The target was copper resistance protein C from Idiomarinaceae. The binding site covered several of its strands and the loops beside them, and the starting design was an 83-residue minibinder that met this surface with two helices.

Target sequence: MKNLLKVALGAAMLLSISAHAHDELISSTPGDGTLLTASPSQIKLTFSGEVRLISVELLSDSGDTQALDFTMSRTAQAVKEIPVADDLSAGTYTVEWRAMSSDSHRMSGAFSFEVK

Starting binder: VFELQQELLRLLAKNGVSKRMIIRIQEIFNRFYKKMFDLQEIIDDEEASEEEKRIAREEYEALRSMFERILKILIRYARERNQ

The two are predicted to dock like this:
């Protein structure tokens, strides 16, 4: 019983790692883990294929939502540019996104950047 | 609800509503779409219990109905303000 559970848990972790290696977001601006010296005017998301971006949020390190000029669209695109409505103060920010692939699979992810 | 959202955004642009106000309204819509997306994930999760799926379906429909009602109210208001 315990040994079978340990094998099952190990296999599940391995499968999760392999699935994560197929992340559909291939780049962003600001890039993940980057430090900016000025507030970005937009968030740009580039996917490996055309997706429908369902939601996107920009969060400060306190958890407050920052204003983005974004509206959900049924048009599939590989590149989406999302204006940032207000200048961001110095701090760490997280972008959370949700999308539908063209074959109707749900995808989501997050990345972070810092503003000095 | 997508068609109502499109009509509302068209009316707001036509009426010259400030960009800041449009963005605030969009933020409300983004929160509805986020929650509906997350609930749909539960509904489609083969490993979720039937009770969890049932609750998620009920919450989804309540949320969709509320979103639709809000959109209709805002559309009516935008049309009347343009009179």
């Amino acid at each position: 019983m315990k040994n079978l559970l340990k094998v099952a848990l190990g296999a599940a972790m391995l499968l999760s790692i392999s699935a994560h290696a197929h992340d559909e977001l291939i780049s962003s601006t600001p890039g993940d883990g980057t430090l900016l010296t000025a507030s970005p005017s937009q968030i740009k998301l580039t996917f490996s294929g055309e997706v429908r971006l369902i939601s996107v949020e920009l969060l400060s390190d306190s958890g407050d939502t920052q204003a983005l000029d974004f509206t959900m669209s049924r048009t599939a695109q590989a590149v989406k540019e999302i204006p940032v409505a207000d200048d961001l103060s110095a701090g760490t920010y997280t972008v959370e996104w949700r999308a539908m692939s063209s074959d109707s699979h749900r995808m989501s992810g997050a990345f972070s950047f810092e503003v000095k | 609800v997508f068609e109502l959202q499109q009509e509302l955004l068209r009316l707001l642009a036509k009426n010259g509503v400030s960009k800041r106000m449009i963005i605030r309204i969009q933020e409300i819509f983004n929160r509805f779409y986020k929650k509906m997306f997350d609930l749909q994930e539960i509904i489609d999760d083969e490993e979720a219990s039937e009770e969890e799926k049932r609750i998620a379906r009920e919450e989804y429909e309540a949320l969709r109905s509320m979103f639709e009602r809000i959109l209709k109210i805002l559309i009516r208001y935008a049309r009347e303000r343009n009179q």

The binder's first helix lay against target loop residues T71 to R74. Its second helix ran from target D86 and D69 across to the strands carrying I54, E57, R98 and R106. The structures and outcomes described here were all computed, with each predicted complex judged at its interface, and none was measured. Each variant was made from the current lead, the best design up to that point, and compared with it.

The first change was K34E in the binder's second helix, where the lysine formed a salt bridge with target E57 while lying against the like-charged R98. The variant ranked far lower, and no reliable bound arrangement emerged. Reversing the charge probably turned attraction to E57 into repulsion, which any benefit near R98 failed to offset.

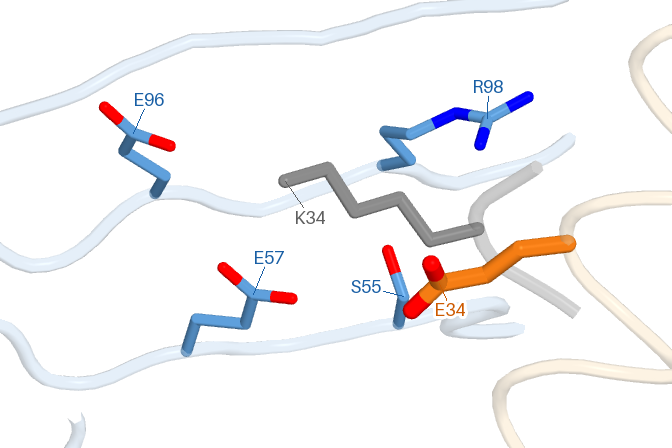
K34E, with the old side chain in gray, the new one in orange, and target S55, E57, E96 and R98 in blue. Throughout, dashed lines are the polar contacts of just the one model drawn; some don't hold up in repeat predictions, and the text doesn't count them.

Next came F37V with E41W. Binder F37 rested on target I54, R98, A99 and R106, while E41 only grazed R106. The calculation strongly disfavored the pair and could not place the binder with confidence. Losing the broad contact of the ring was a plausible cause, though the bulky tryptophan may also have interfered.

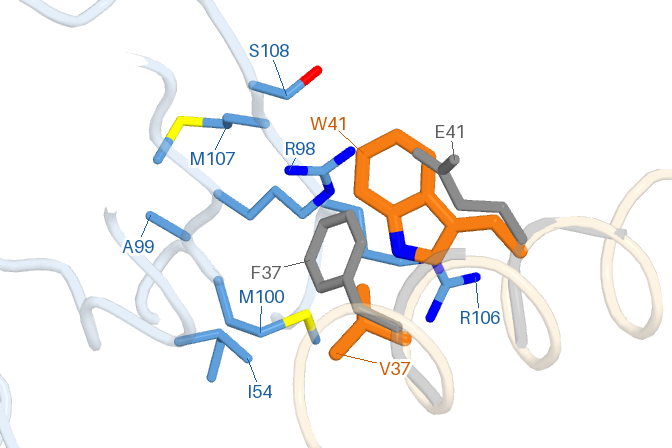
F37V and E41W, overlaid on the earlier pose, near target I54, R98, A99 and R106.

Q26K replaced a second-helix glutamine that lay against target T71 and hydrogen-bonded to it. Predicted binding was stronger, and this variant became the current lead. The lysine touched target F70 and T71 and formed a salt bridge with D69, while binder K19 lost its own bridge to that aspartate. Lysine seemed to suit the spot because its hydrocarbon stem could lie along the loop while its charged tip reached the acid.

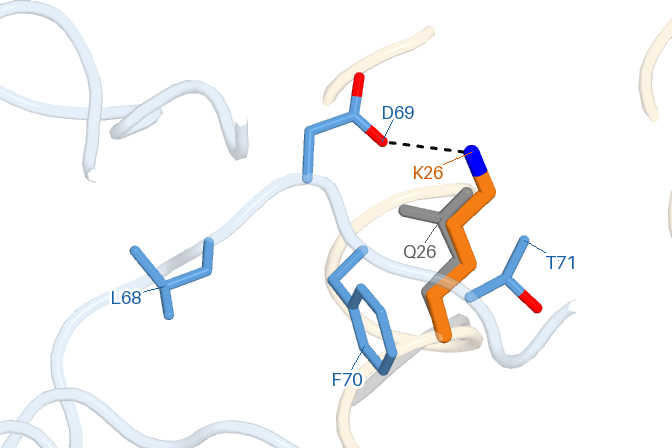
Q26K beside target L68, D69, F70 and T71.

R20K changed an arginine near the start of the second helix that was paired with target D86. The ranking was essentially unchanged, and the arginine stayed. The lysine made no lasting contact with the target, which suggested that this outlying salt bridge contributed little.

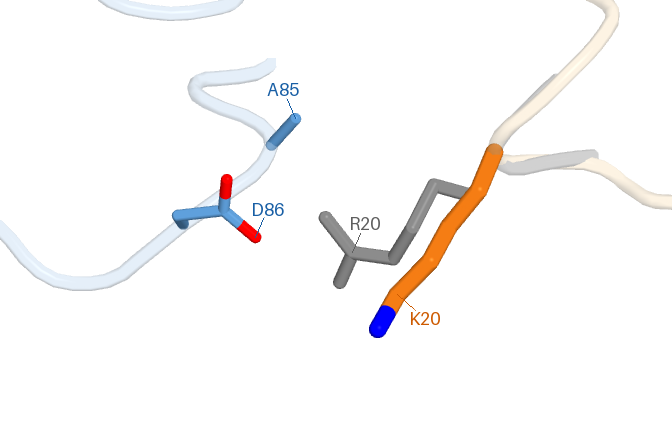
R20K near target A85 and D86.

F2L and K26Y were then made together. In the first helix, F2 lay against target M72, S73 and R74, while K26 bridged to D69 and touched F70 and T71. This variant ranked far lower and had no dependable docked structure. It removed both an aromatic contact and a charge pair from the same target loop, and either loss could have been responsible.

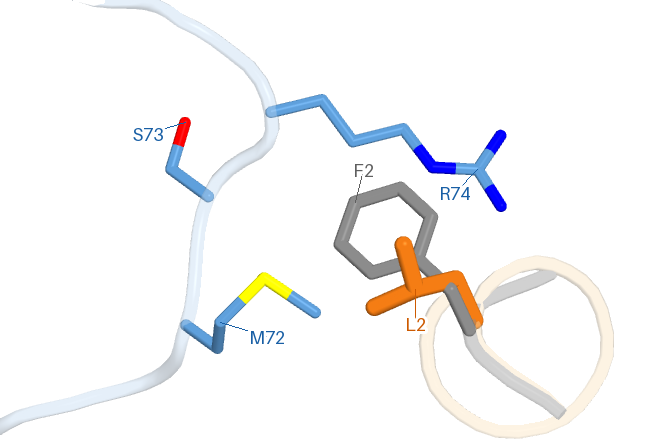
F2L, superimposed on the earlier pose, with target M72, S73 and R74.

Q5T and Q6N shortened two neighbors in the first helix. Q5 hydrogen-bonded to target T71, and Q6 just brushed M72. Predicted binding was much weaker. T5 had no persistent contact and N6 hardly reached T71, while binder K26 gained a hydrogen bond to T71 but came off F70. Threonine was probably too short to do the job of Q5, although the two changes were not separated.

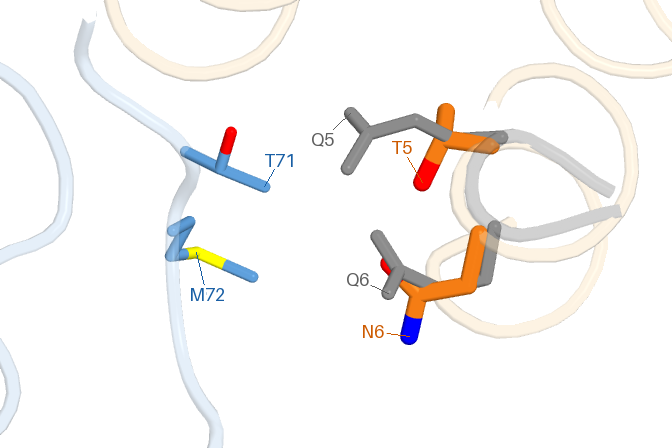
Q5T and Q6N beside target T71 and M72.

Another variant combined R20K with F37Y, altering the binder's bridge to target D86 and the ring that sat on I54, R98, M100 and R106 in the current lead. It ranked lower. K20 again found no steady partner, while Y37 kept I54, R98 and R106 and hydrogen-bonded to the backbone of A99 and M107. Binder N30 gained a hydrogen bond to the F70 backbone, but Q5 lost its bond to T71, and K26 no longer lay on F70 or T71. Since R20K alone had been neutral, the tyrosine was the likelier cause, perhaps because accommodating its hydroxyl shifted the binder along the loop.

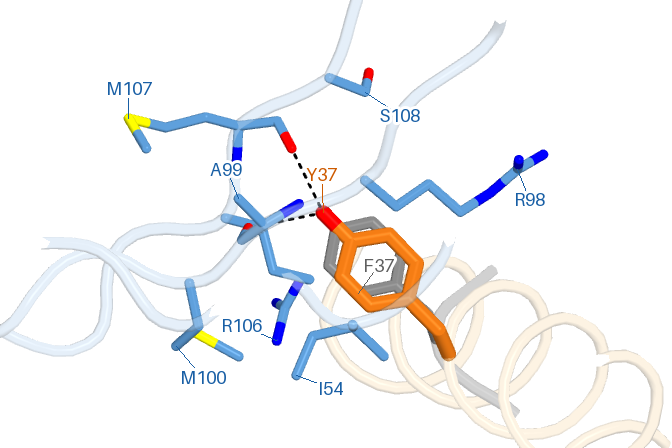
F37Y among target I54, R98, A99, M100, R106 and M107.

R31V changed a second-helix arginine that had only marginal contact with target E57. The calculation disfavored it, and the valine made no consistent contact. The contacts did not really explain this, though a lost long-range attraction to E57 or valine's poor fit in helices could have contributed.

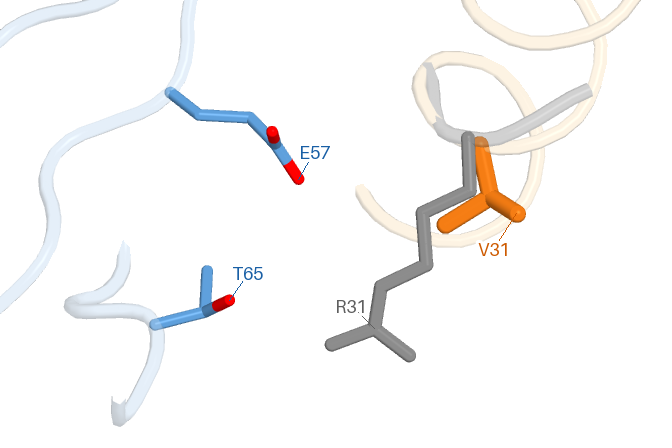
R31V near target E57 and T65.

Farther along that helix, Q40G removed a side chain that scarcely reached target R106. This variant ranked higher and became the current lead, now carrying Q26K and Q40G. The backbone of G40 formed a hydrogen bond with R106. Glycine usually costs a helix some stability, but here it may have cleared room for the arginine to approach the main chain.

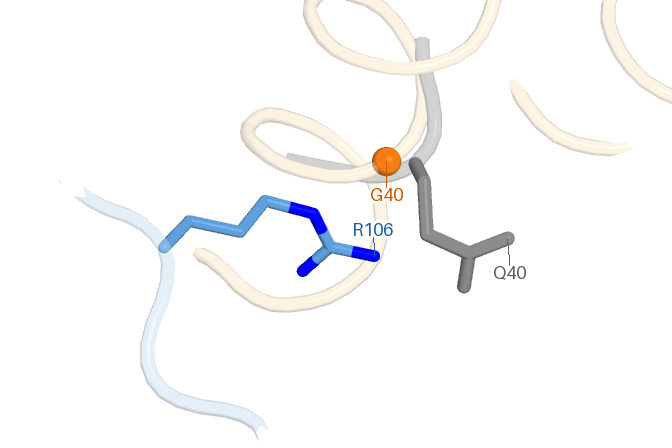
Q40G next to target R106.

F2W with K26F altered the binder's ring against target M72, S73 and R74, along with its lysine at D69, F70 and T71. Predicted binding was far weaker, with no trustworthy placement of the binder. As with the earlier pair at these positions, an aromatic residue at 26 could not supply the salt bridge. That offered a common explanation, but a poor fit at position 2 remained possible in both.

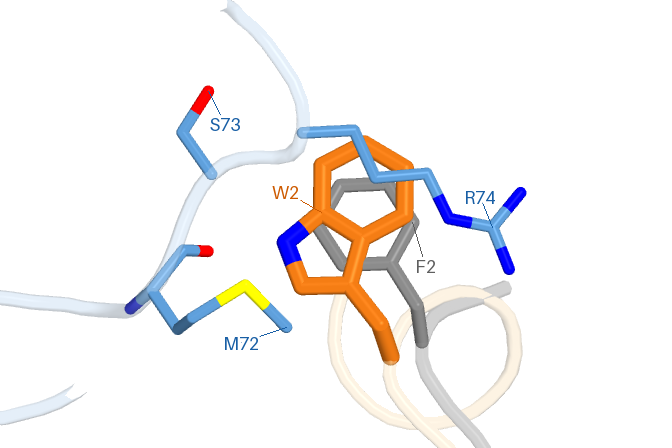
F2W, placed on the earlier pose, against target M72, S73 and R74.

F29L and G40L came next. Binder F29 made only glancing contact with target T71, and G40 held the backbone hydrogen bond to R106. The pair ranked lower. L29 had no regular contact, L40 leaned on R106 in place of the hydrogen bond, and binder F37 lost touch with A99 and M100. This fit the idea that a side chain at 40 crowded the approach, though F29L may have shared the blame.

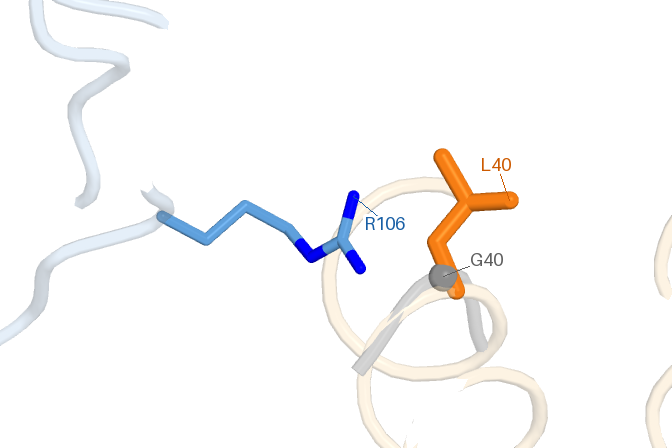
G40L beside target R106.

E27F replaced a second-helix glutamate that rested against target A67. The calculation had no clear preference, so the change was not kept. The phenylalanine touched target T65 instead, and binder F37 lost its contact with M100. One peripheral contact had apparently been traded for another of similar worth.

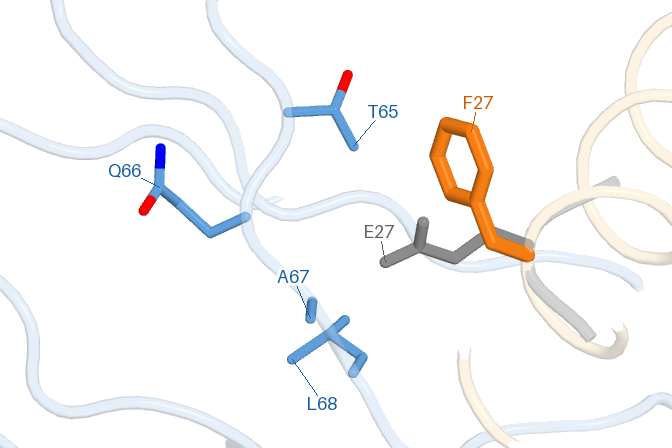
E27F alongside target T65, Q66, A67 and L68.

F37D put an acid in place of the binder ring that covered target I54, R98, A99, M100 and R106. It ranked far lower. The aspartate still touched I54 and formed salt bridges with both arginines. Binder N30 gained contact with F70, including a hydrogen bond to its backbone, but K26 left F70 and Q5 lost its bonds to T71 and M72. The new charge pairs probably could not repay the loss of nonpolar packing, especially as a carboxylate is costly to take out of water.

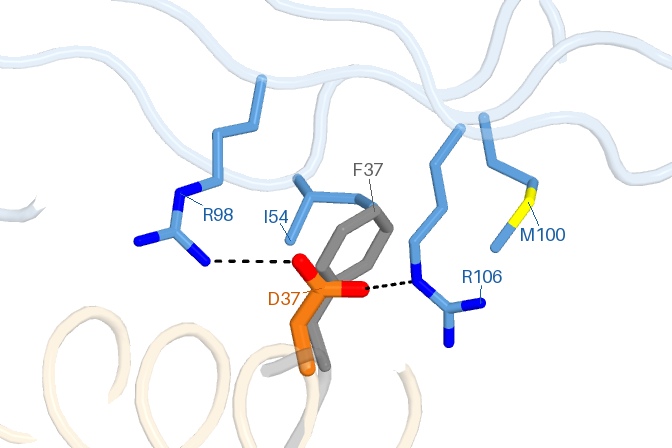
F37D with target I54, R98, M100 and R106, the old binder overlaid on the new pose.

E41Q neutralized a binder glutamate that by then lay against target R106. Predicted binding was about the same, and E41 was retained. Glutamine made the same contact, suggesting that the negative charge mattered little at this position.

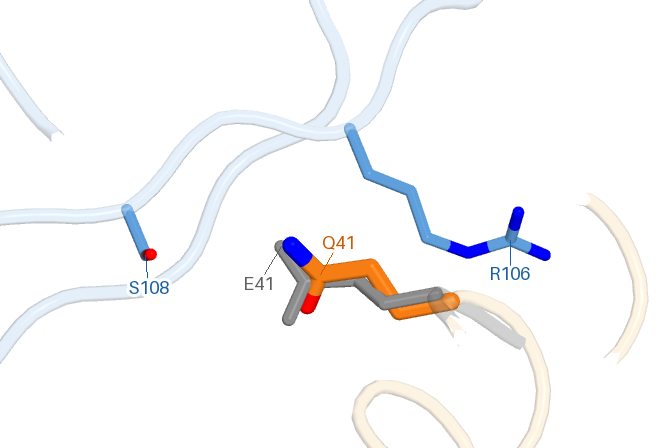
E41Q near target R106 and S108.

F37M exchanged the binder's ring on target I54, R98, A99, M100 and R106 for a flexible nonpolar chain. The variant was heavily disfavored by the calculation, and its bound position was uncertain. Hydrophobic character alone seemed insufficient. A rigid, flat ring probably fitted among the isoleucine and the long arginine side chains in a way that methionine could not.

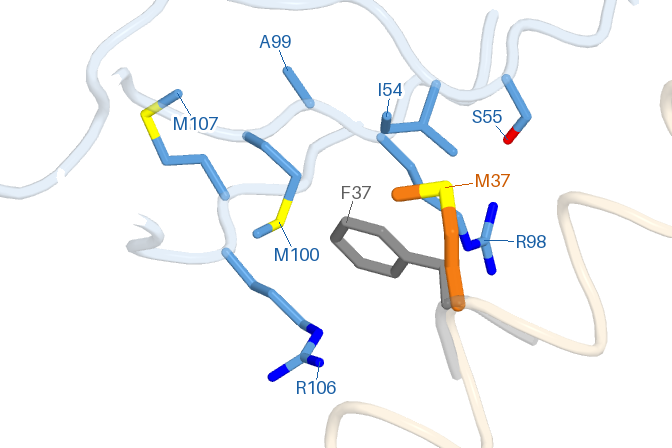
F37M, overlaid on the earlier pose, among target I54, R98, A99, M100 and R106.

I23Y enlarged a second-helix residue that sat against target D69. It ranked lower. The tyrosine kept D69 and also reached A85, but binder K26 lost its contact with F70. The larger side chain may have disturbed the lysine one helical turn away, costing more than the extra contact supplied.

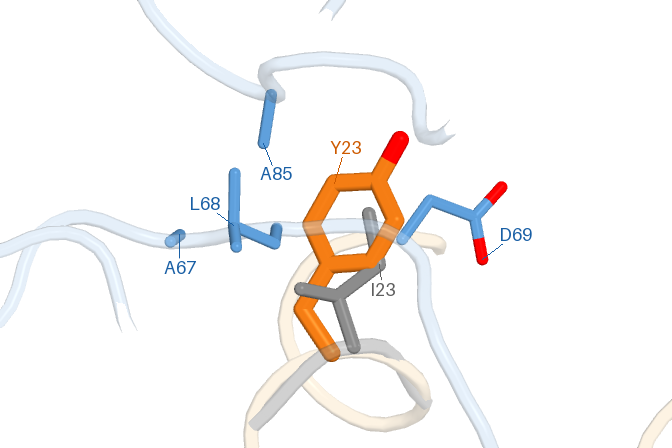
I23Y beside target A67, L68, D69 and A85.

E41P and D44S changed two binder residues facing target R106, which E41 touched and D44 held in a salt bridge. Predicted binding was weaker. P41 still lay against the arginine, but S44 hardly met it, and the backbone hydrogen bond from G40 disappeared. Both the missing charge and a proline distortion of the helix were reasonable explanations.

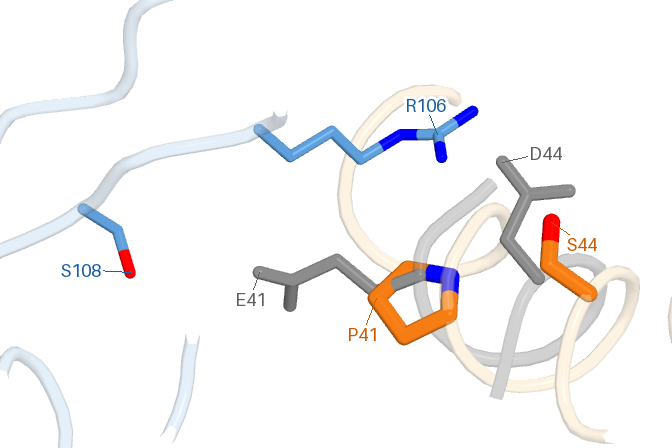
E41P and D44S near target R106 and S108.

F2Y and N15V were made together in the first helix. F2 rested on target M72, S73 and R74, whereas N15 had no sustained contact with the target. The variant ranked higher and became the current lead. Y2 kept the ring's contacts and added a hydrogen bond to the backbone of R74, V15 stayed off the interface, and binder F37 lost contact with M100. The added hydrogen bond was the most visible explanation, but an effect of valine on the binder itself could not be excluded.

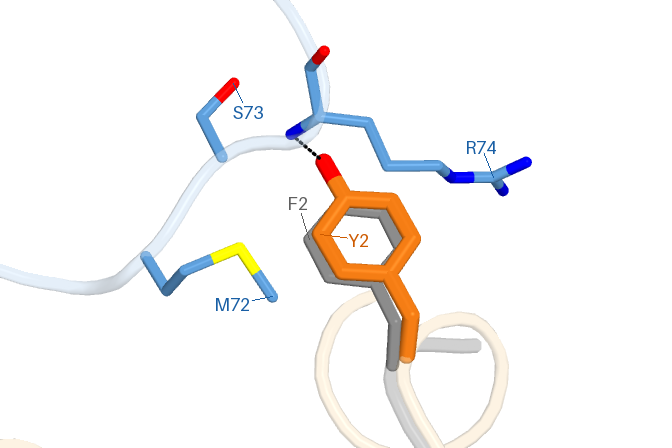
F2Y against target M72, S73 and R74.

That variant was the best design overall. It carried F2Y, N15V, Q26K and Q40G, ranked far higher than the start, and had a confidently predicted interface.

Final binder: VYELQQELLRLLAKVGVSKRMIIRIKEIFNRFYKKMFDLGEIIDDEEASEEEKRIAREEYEALRSMFERILKILIRYARERNQ

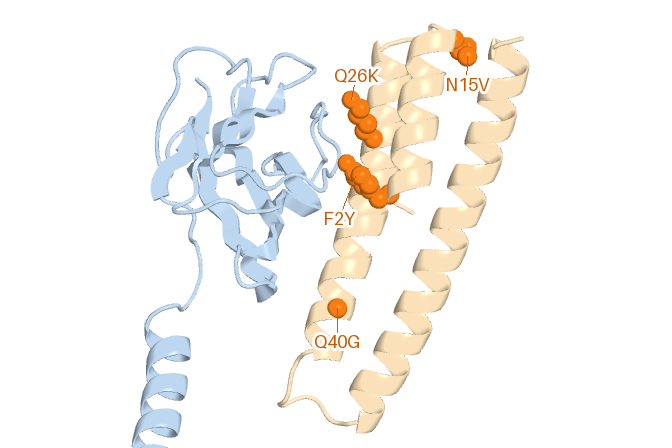
The whole final complex, with the target in pale blue, the binder in pale orange, and the side chains that differ from the start as orange spheres.

Taken together, the predictions favored a binder that held both the target's strands and its loop from D69 to R74. On the strands, they favored phenylalanine at binder position 37, against target I54, R98, A99 and R106, with lysine at 34 paired to E57. Glycine at 40 let the backbone meet R106. Binder D38 and D44 formed salt bridges with R98 and R106 respectively, though D38 was never varied and D44 never alone.

Along the loop, the preferred binder had lysine at 26 for target D69, a compact isoleucine at 23, and glutamine at 5 to hydrogen-bond with T71 and the M72 backbone. Position 2 carried an aromatic ring, a tyrosine in the best design. Binder positions 20, 27 and 41 each tolerated the one change tried there alone.

The calculation disfavored every replacement of binder F37, charge reversal at 34, tyrosine at 23 and valine at 31. It also disfavored the paired changes that included an aromatic residue at 26, threonine at 5, leucine at 40 or proline at 41. Extra hydrogen bonds or salt bridges did not by themselves strengthen predicted binding, and the favored variants added them while leaving the surrounding packing largely intact.